# Side-chain recognition between a nanobody and a bacterial TNase-like protein

The target is a bacterial TNase-like domain-containing protein.

Target sequence: MIGAVIMCLVVAASDADTVRCADGRRVRLAGISALERDGSCNSRPYCPAMRHKQAQPIAARLTLGRTIAFRVVGKSYDRDVGENKALRCALVQSGAAVEWPRYMRRYRLRGCGR

Starting nanobody, numbered sequentially rather than by an antibody scheme: QVQLQESGGGLVQAGGSLRLSCAASGHTLSDYIVGWFRQAPGKEREFVGAISPSEGPTSYADSVKDRFTISRDNAKNTVYLEMNNLKPEDTAVYYCAAQLLEIGILSPNNGTQYWGQGTQVTVSS

In silico complex, binder last:
Amino acid sequence: MIGAVIMCLVVAASDADTVRCADGRRVRLAGISALERDGSCNSRPYCPAMRHKQAQPIAARLTLGRTIAFRVVGKSYDRDVGENKALRCALVQSGAAVEWPRYMRRYRLRGCGR
Amino acid sequence: QVQLQESGGGLVQAGGSLRLSCAASGHTLSDYIVGWFRQAPGKEREFVGAISPSEGPTSYADSVKDRFTISRDNAKNTVYLEMNNLKPEDTAVYYCAAQLLEIGILSPNNGTQYWGQGTQVTVSS
């Protein structure tokens, strides 16, 4: 439900922009993009240099076993799009993901430099 | 600064119930997510469950789901952990922790979140 906060105990991070919660919910991280496993980038020209093989372990270290509050800002297929600025900025600062300007504007997200 | 104090621990027989309290002072918990963690002897501290500032949203570890319930009473500045159908495996020191919702991340070893001193729960067989 857009506008709601959900509490996610992260049990899986199969890539750097999506987590799975213990209750089965999947959360797409708002406003960022990571490379797909095959190296493709859906956010061109805004693509991270870090390959999935390197990015996924970083995302896992930042999320697995943690309880993260996400503000639901949208939906993407069967996933909630969730915002948590601390997590988003940690992923961007690590190089695992980049901010996607269209969706940063769409969800009215503040950039990591502020 | 937020100061947290757990209470309500003790000795209980398997199958029994206990309610733990996490009372805060120094600041209201109304803007905080609050979590419960536990640490058994010789083991790492593990997540038990958490509650958001707003009504409703909770999260639980699978090992305690459907047996433990977290609630909050903002007027008393207190979060509760109601533990039912207790098992010997639940024996541990229980800690509460608090973090601002705007940060919104709780973890077992995070030094930037506020921690209580812990309360012992012992479940006899």
């Amino acid at each position: 439900m857009i506008g709601a906060v959900i509490m996610c105990l992260v049990v899986a991070a199969s890539d750097a922009d999506t987590v799975r919660c213990a209750d089965g919910r999947r959360v797409r991280l708002a406003g960022i993009s990571a490379l797909e496993r095959d190296g493709s980038c859906n956010s061109r020209p805004y693509c991270p240099a870090m390959r999935h093989k390197q990015a996924q372990p970083i995302a896992a270290r930042l999320t697995l076993g943690r309880t993260i509050a996400f503000r639901v800002v949208g939906k993407s297929y069967d996933r909630d799009v969730g915002e948590n600025k601390a997590l988003r900025c940690a992923l961007v600062q690590s190089g695992a993901a980049v901010e996607w300007p269209r969706y940063m504007r769409r969800y009215r997200l503040r950039g990591c430099g502020r | 600064q937020v100061q947290l104090q757990e209470s309500g621990g003790g000795l209980v027989q398997a199958g029994g119930s206990l309610r733990l309290s996490c009372a805060a002072s120094g600041h209201t918990l109304s803007d905080y997510i609050v979590g419960w963690f536990r640490q058994a002897p010789g083991k790492e501290r593990e997540f038990v469950g958490a509650i958001s500032p707003s009504e409703g949203p909770t999260s639980y570890a699978d090992s305690v789901k459907d047996r433990f319930t977290i609630s909050r009473d903002n007027a008393k500045n207190t979060v509760y952990l109601e533990m039912n159908n207790l098992k010997p495996e639940d024996t541990a020191v229980y800690y509460c922790a608090a973090q601002l919702l705007e940060i919104g991340i709780l973890s077992p070893n995070n030094g930037t979140q506020y921690w209580g001193q812990g309360t012992q729960v012992t479940v006899s067989s």

None of these binders has been made or assayed; all structures and binding effects are predictions.

## Trial 1: T58H/I103F/P108Y

T58H/I103F/P108Y is predicted to be affinity-reducing. In CDR2, His58 grazes target Met7 as threonine did. In CDR3, Phe103 keeps the backbone hydrogen bond to target Asn84, while Tyr108 loses proline's faint contact with target Gly65. No single mutation can be blamed, and the starting design remains the running best.

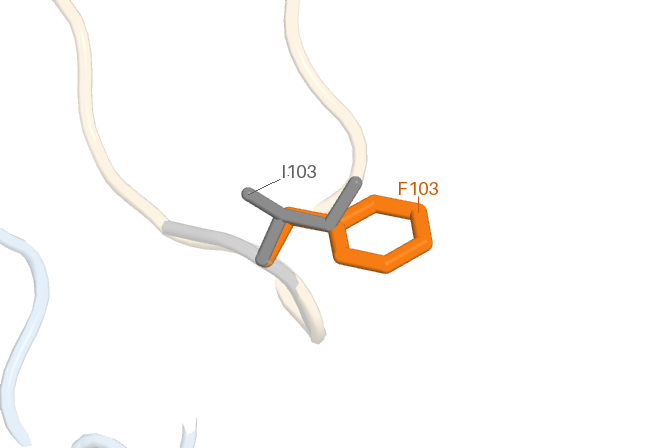
I103F, with the old side chain gray and the new one orange; target residues, blue in close-ups, are too distant to appear here. These views use one predicted model apiece and draw its polar contacts as dashes; only those that persist from model to model count as bonds in the text.

## Trial 2: S52Y

S52Y is flagged for a large predicted loss of affinity. Ser52 in CDR2 rests against target Met7, whereas the tyrosine variant cannot be placed reliably on the target. A phenol ring probably needs more room than this site offers, and serine stays.

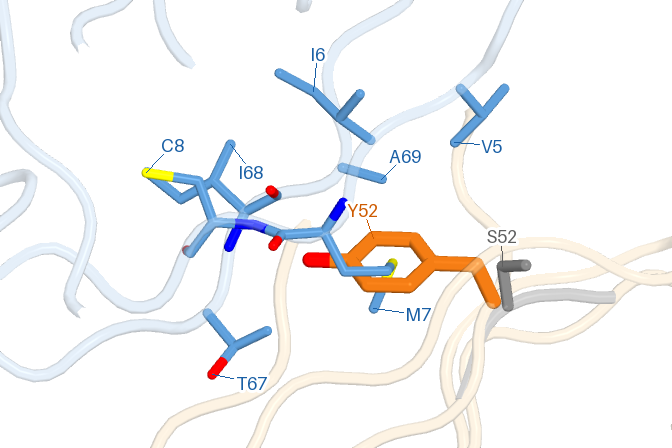
S52Y laid onto the earlier design's pose, near target residues including Val5, Met7, Thr67 and Ala69.

## Trial 3: N110G

The bottom line on N110G is improved predicted binding. Neither asparagine nor glycine at this CDR3 position holds a contact with the target, so contacts do not explain the gain. Glycine may let the loop turn more easily. The variant becomes the running best.

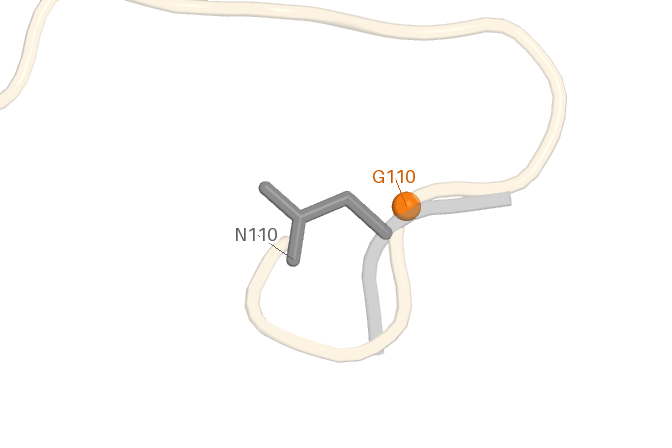
N110G, with no target residue near enough to draw.

## Trial 4: A50R

Carrying A50R, the nanobody is expected to bind far more weakly than the running best. Ala50 in CDR2 lightly brushes target Met7 and Thr67; with arginine, no dependable binding mode emerges. A long, charged side chain probably cannot be accommodated between the two surfaces. Alanine is retained.

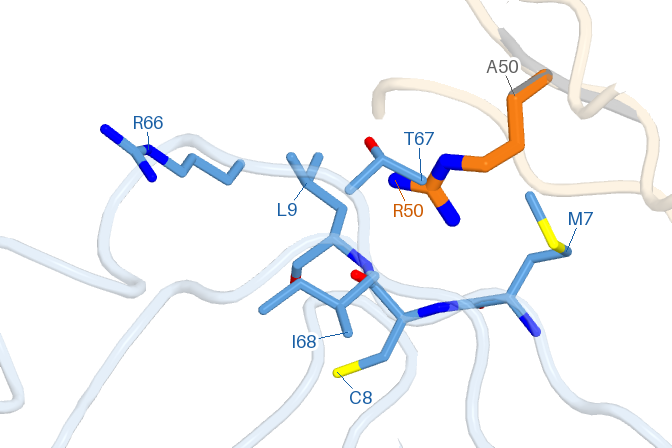
A50R laid onto the earlier design's pose, near target residues including Met7, Leu9 and Thr67.

## Trial 5: P57F

Modelled binding after P57F is worse than that of the running best. Pro57 in CDR2 lies against target Val5, and phenylalanine keeps that contact while also reaching target Ala4. The ring's bulk may cost more in fit than its added contact repays, and the mutation is dropped.

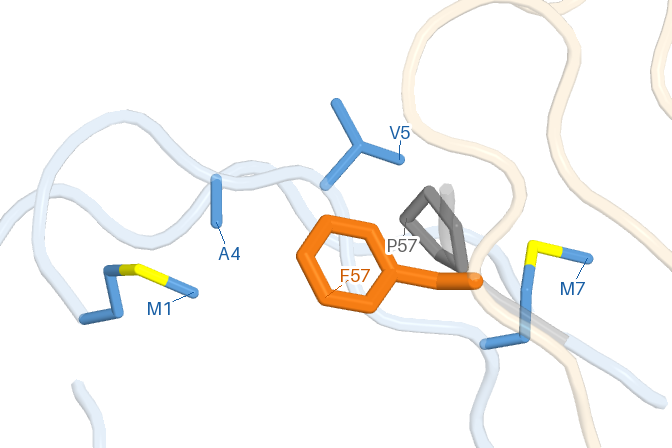
P57F beside target Met1, Ala4, Val5 and Met7.

## Trial 6: L29I/S52D/G111D

Taken as a set, L29I/S52D/G111D appears to strongly disfavor binding in the prediction. Where Ser52 sits against target Met7, Asp52 only skims target Val5 and Met7. Positions 29 in CDR1 and 111 in CDR3 have no lasting target contact before or after. Looser packing or an altered loop could be responsible, but the trial cannot separate them. The set is discarded.

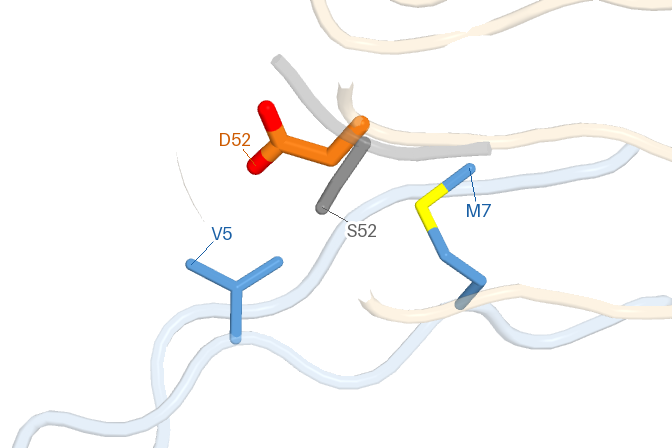
S52D beside target Val5 and Met7.

## Trial 7: P57G

P57G is predicted to be affinity-enhancing. Proline's packing against target Val5 gives way to glancing contacts with target Val5 and Met7. Since phenylalanine adds contact here and fares worse, low bulk or backbone freedom may matter more than direct packing. P57G joins N110G in the running best.

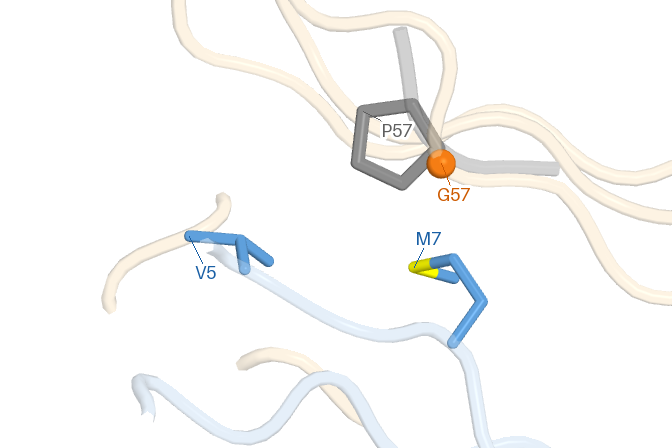
P57G beside target Val5 and Met7.

## Trial 8: G104W

G104W is flagged for a severe loss of computed affinity. Gly104 in CDR3 hydrogen-bonds through its backbone to target Asn84 and to the backbone of target Ala69. The tryptophan variant yields no trustworthy complex, suggesting that so close an approach of main chains leaves little space for a side chain. Glycine stays.

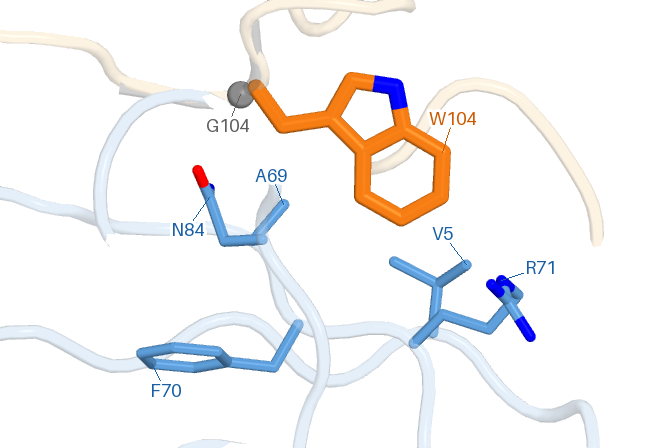
G104W with target Val5, Ala69, Phe70, Arg71 and Asn84.

## Trial 9: D31N

The bottom line on D31N is that predicted binding is essentially unaffected. This CDR1 position makes no persistent target contact as either acid or amide, so its charge seems to matter little. The running best keeps Asp31.

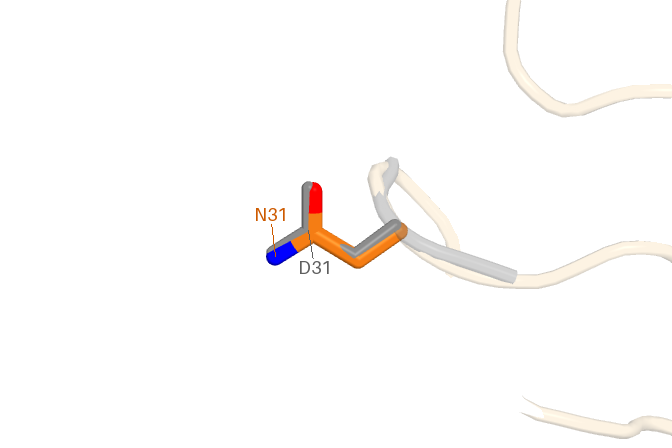
D31N, with no target residue within drawing range.

## Trial 10: D31N/Q99E/L100D

Carrying D31N/Q99E/L100D, the nanobody is expected to bind much like the running best. Neither position 31 nor CDR3 positions 99 and 100 engage the target, before or after. Added negative charge appears tolerated in this part of the loop, but the set is not carried forward.

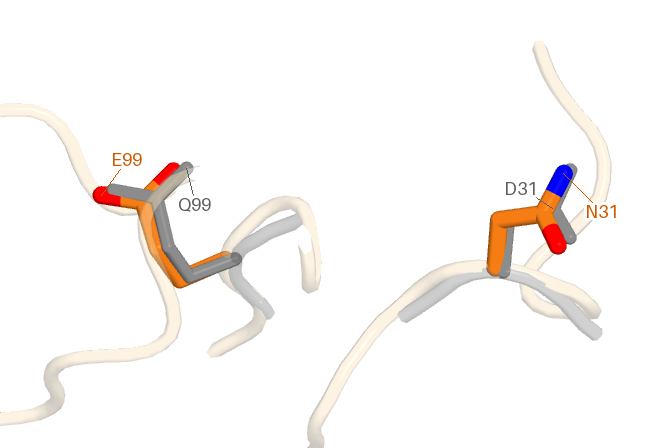
D31N and Q99E, with no target residue close enough to show.

## Trial 11: T58I/G104V/I105Q

Predicted binding after T58I/G104V/I105Q is far worse than that of the running best. Beforehand, Thr58 grazes target Met7, Gly104 hydrogen-bonds to target Ala69 and Asn84, and Ile105 nestles against target Arg66 and Ile68. Afterward, no reliable arrangement is found. Valine may obstruct the backbone pairing and glutamine may spoil nonpolar packing, though no mutation is isolated. All are dropped.

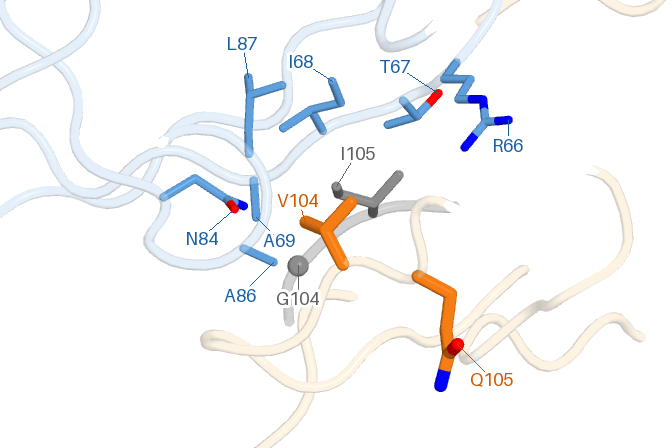
G104V and I105Q among target residues including Arg66, Ile68, Ala69 and Asn84.

## Trial 12: L29I/E55G/L100D

Taken together, L29I/E55G/L100D appears to favor binding in the model. None of these positions, in CDR1, CDR2 and CDR3 respectively, holds a target contact in either form. Elsewhere, however, binder Ile33 gains packing against target Ala69, and binder Ser52 against target Val5. The loops may settle more closely onto the target's strands, although the credit cannot be divided. All three mutations enter the running best.

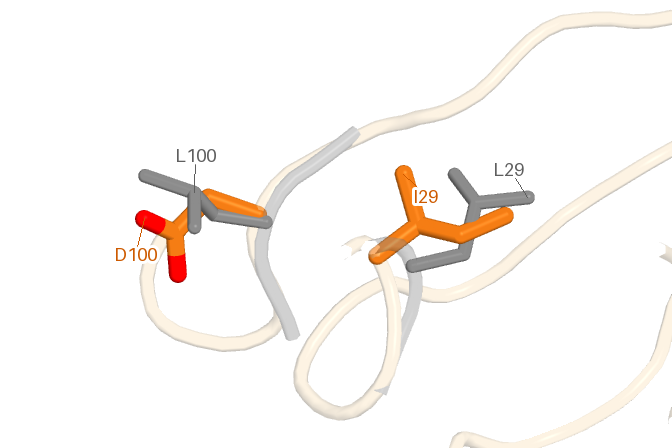
L29I and L100D, with no target residue near enough to appear.

## Trial 13: I105F

I105F is computed to be affinity-reducing. Phenylalanine preserves this CDR3 residue's contacts with target Arg66 and Ile68 and extends to target Leu87, in a helix. The wider reach does not pay, perhaps because a rigid ring fits less well than a compact, branched chain. Isoleucine stays.

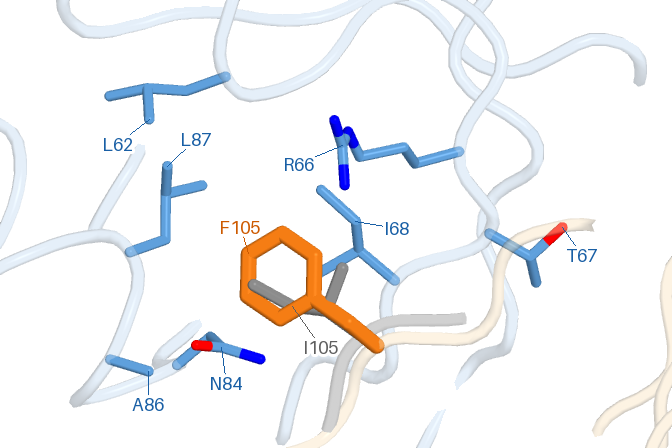
I105F among target residues including Arg66, Ile68 and Leu87.

## Trial 14: I103Q

I103Q is flagged for a predicted loss of affinity. The backbone hydrogen bond to target Asn84 survives, and binder Leu101 even gains packing against target Val5, so the contacts leave the loss unexplained. Beta-branched isoleucine may support the local CDR3 conformation, which would also fit the poorer result of the set containing I103F. The running best is unchanged.

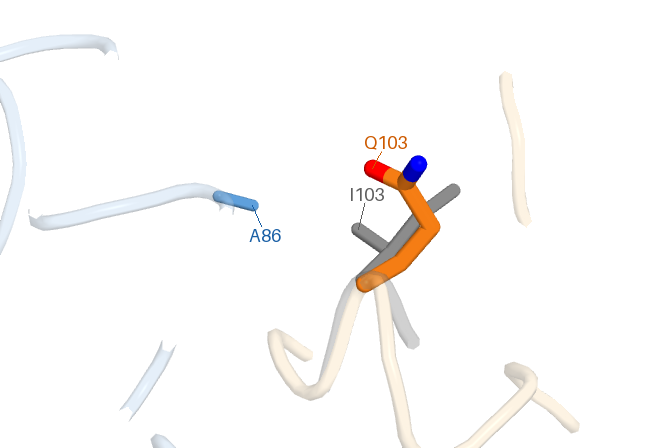
I103Q beside target Ala86.

## Trial 15: L101D

The bottom line on L101D is much poorer predicted binding. Leu101 in CDR3 brushes target Val5 and Ala69; aspartate gives up these contacts, and binder Ile33 also loses its packing against target Ala69. A carboxylate is costly to strip of water and probably suits this nonpolar patch badly. Leucine is retained.

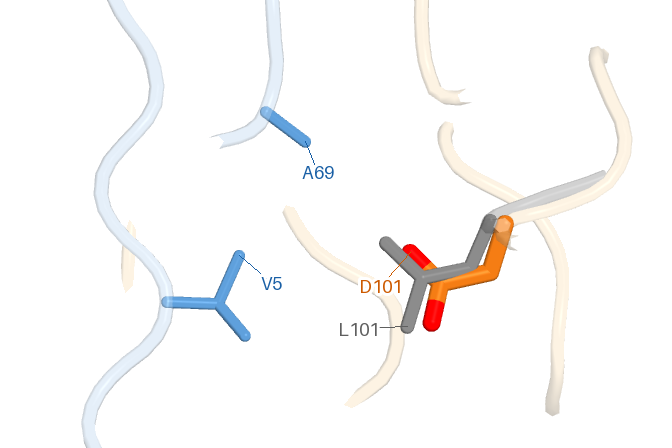
L101D with target Val5 and Ala69.

## Trial 16: S52D

Carrying S52D, the nanobody is expected to bind about as well as the running best. Aspartate lies against target Val5 and Met7 just as serine does, suggesting that position 52 tolerates charge better than tyrosine's bulk. The loss in trial 6 may therefore reflect G111D or the different sequence background. Serine stays.

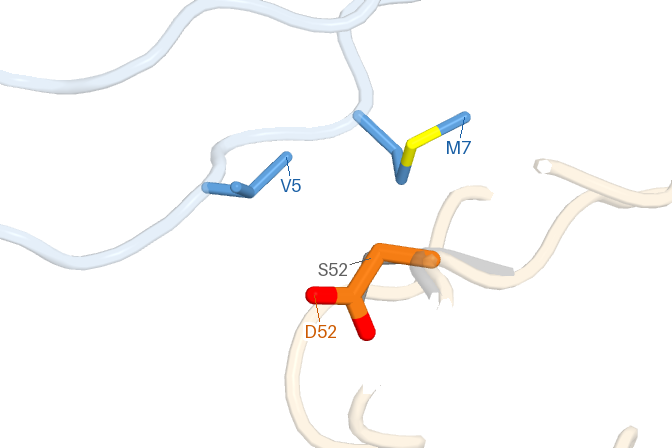
S52D with target Val5 and Met7.

## Trial 17: L101Y

Modelled binding after L101Y is on par with that of the running best. Tyrosine turns leucine's light contacts with target Val5 and Ala69 into fuller packing, without evident benefit. Set beside L101D, this suggests that the site needs nonpolar surface but is permissive about shape. The mutation is not adopted.

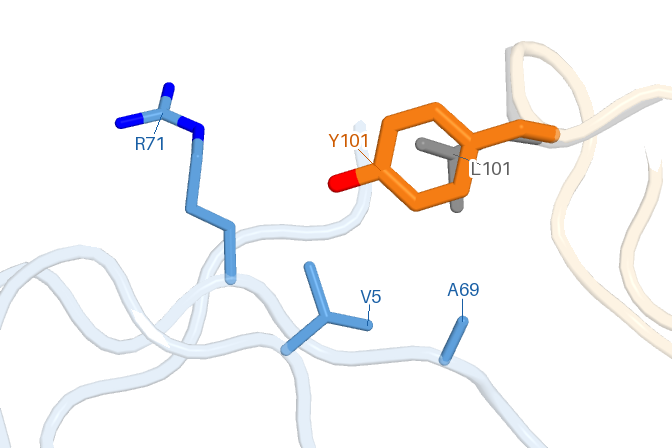
L101Y with target Val5, Ala69 and Arg71.

## Trial 18: I33E

Taken on its own, I33E is predicted to disfavor binding heavily. Ile33 in CDR1 sits across target Met7 and Ala69, whereas the glutamate variant has no convincing bound position. The likely cause is a charge introduced into a hydrophobic contact. Isoleucine is kept.

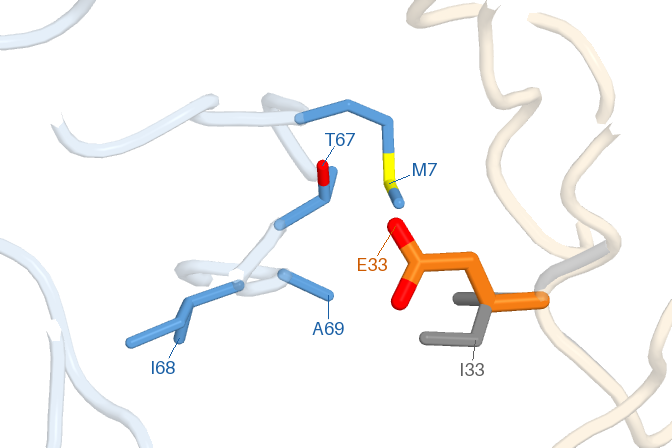
I33E laid onto the earlier design's pose, with target Met7, Thr67, Ile68 and Ala69.

## The overall best and what the target favors

The overall best carries L29I/E55G/P57G/L100D/N110G and is predicted to bind far better than the starting nanobody, with a confidently modelled interface.

Final sequence: QVQLQESGGGLVQAGGSLRLSCAASGHTISDYIVGWFRQAPGKEREFVGAISPSGGGTSYADSVKDRFTISRDNAKNTVYLEMNNLKPEDTAVYYCAAQDLEIGILSPNGGTQYWGQGTQVTVSS

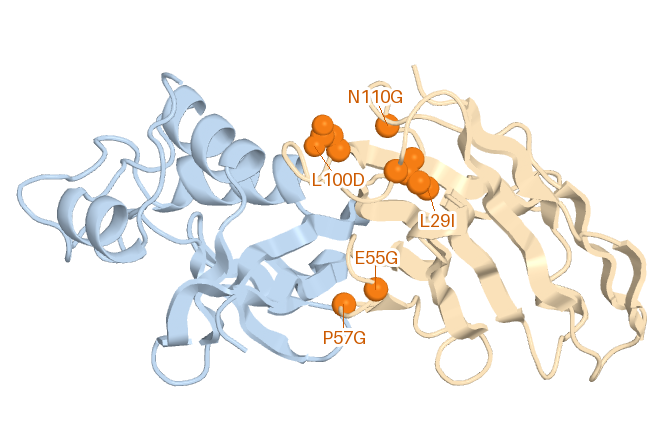
The whole final complex, with the target pale blue, the binder pale orange and side chains that differ from the start as orange spheres.

The predictions favor a binder whose CDR3 backbone pairs with a target strand. Binder Gly104 and Leu106 hydrogen-bond to the main chain of target Ala69 and Thr67 respectively, while the backbones of binder Ile103 and Gly104 engage target Asn84. Among the residues tried, glycine is preferred at 104 and isoleucine at 103 and 105, the latter lying against target Arg66 and Ile68.

Alongside this pairing, the target's nonpolar Val5, Met7 and Ala69 are best met by hydrophobic isoleucine at binder position 33, a short side chain such as serine or aspartate at 52, and leucine or tyrosine at 101. Binder Phe47 covers target Leu9 and Thr67, binder Ser59 meets target Met7, and binder Ser107 meets target Arg66, although no trial varies these positions.

The predictions disfavor negative charge at binder positions 33 and 101, arginine in place of the small Ala50, and aromatic bulk at 52, 57, 104 and 105. Added contact alone is no guide to improvement. Every predicted gain instead comes from a trial that introduces a glycine at the edge of the interface or outside it, which suggests preserving the central contacts while giving the surrounding loops freedom to settle.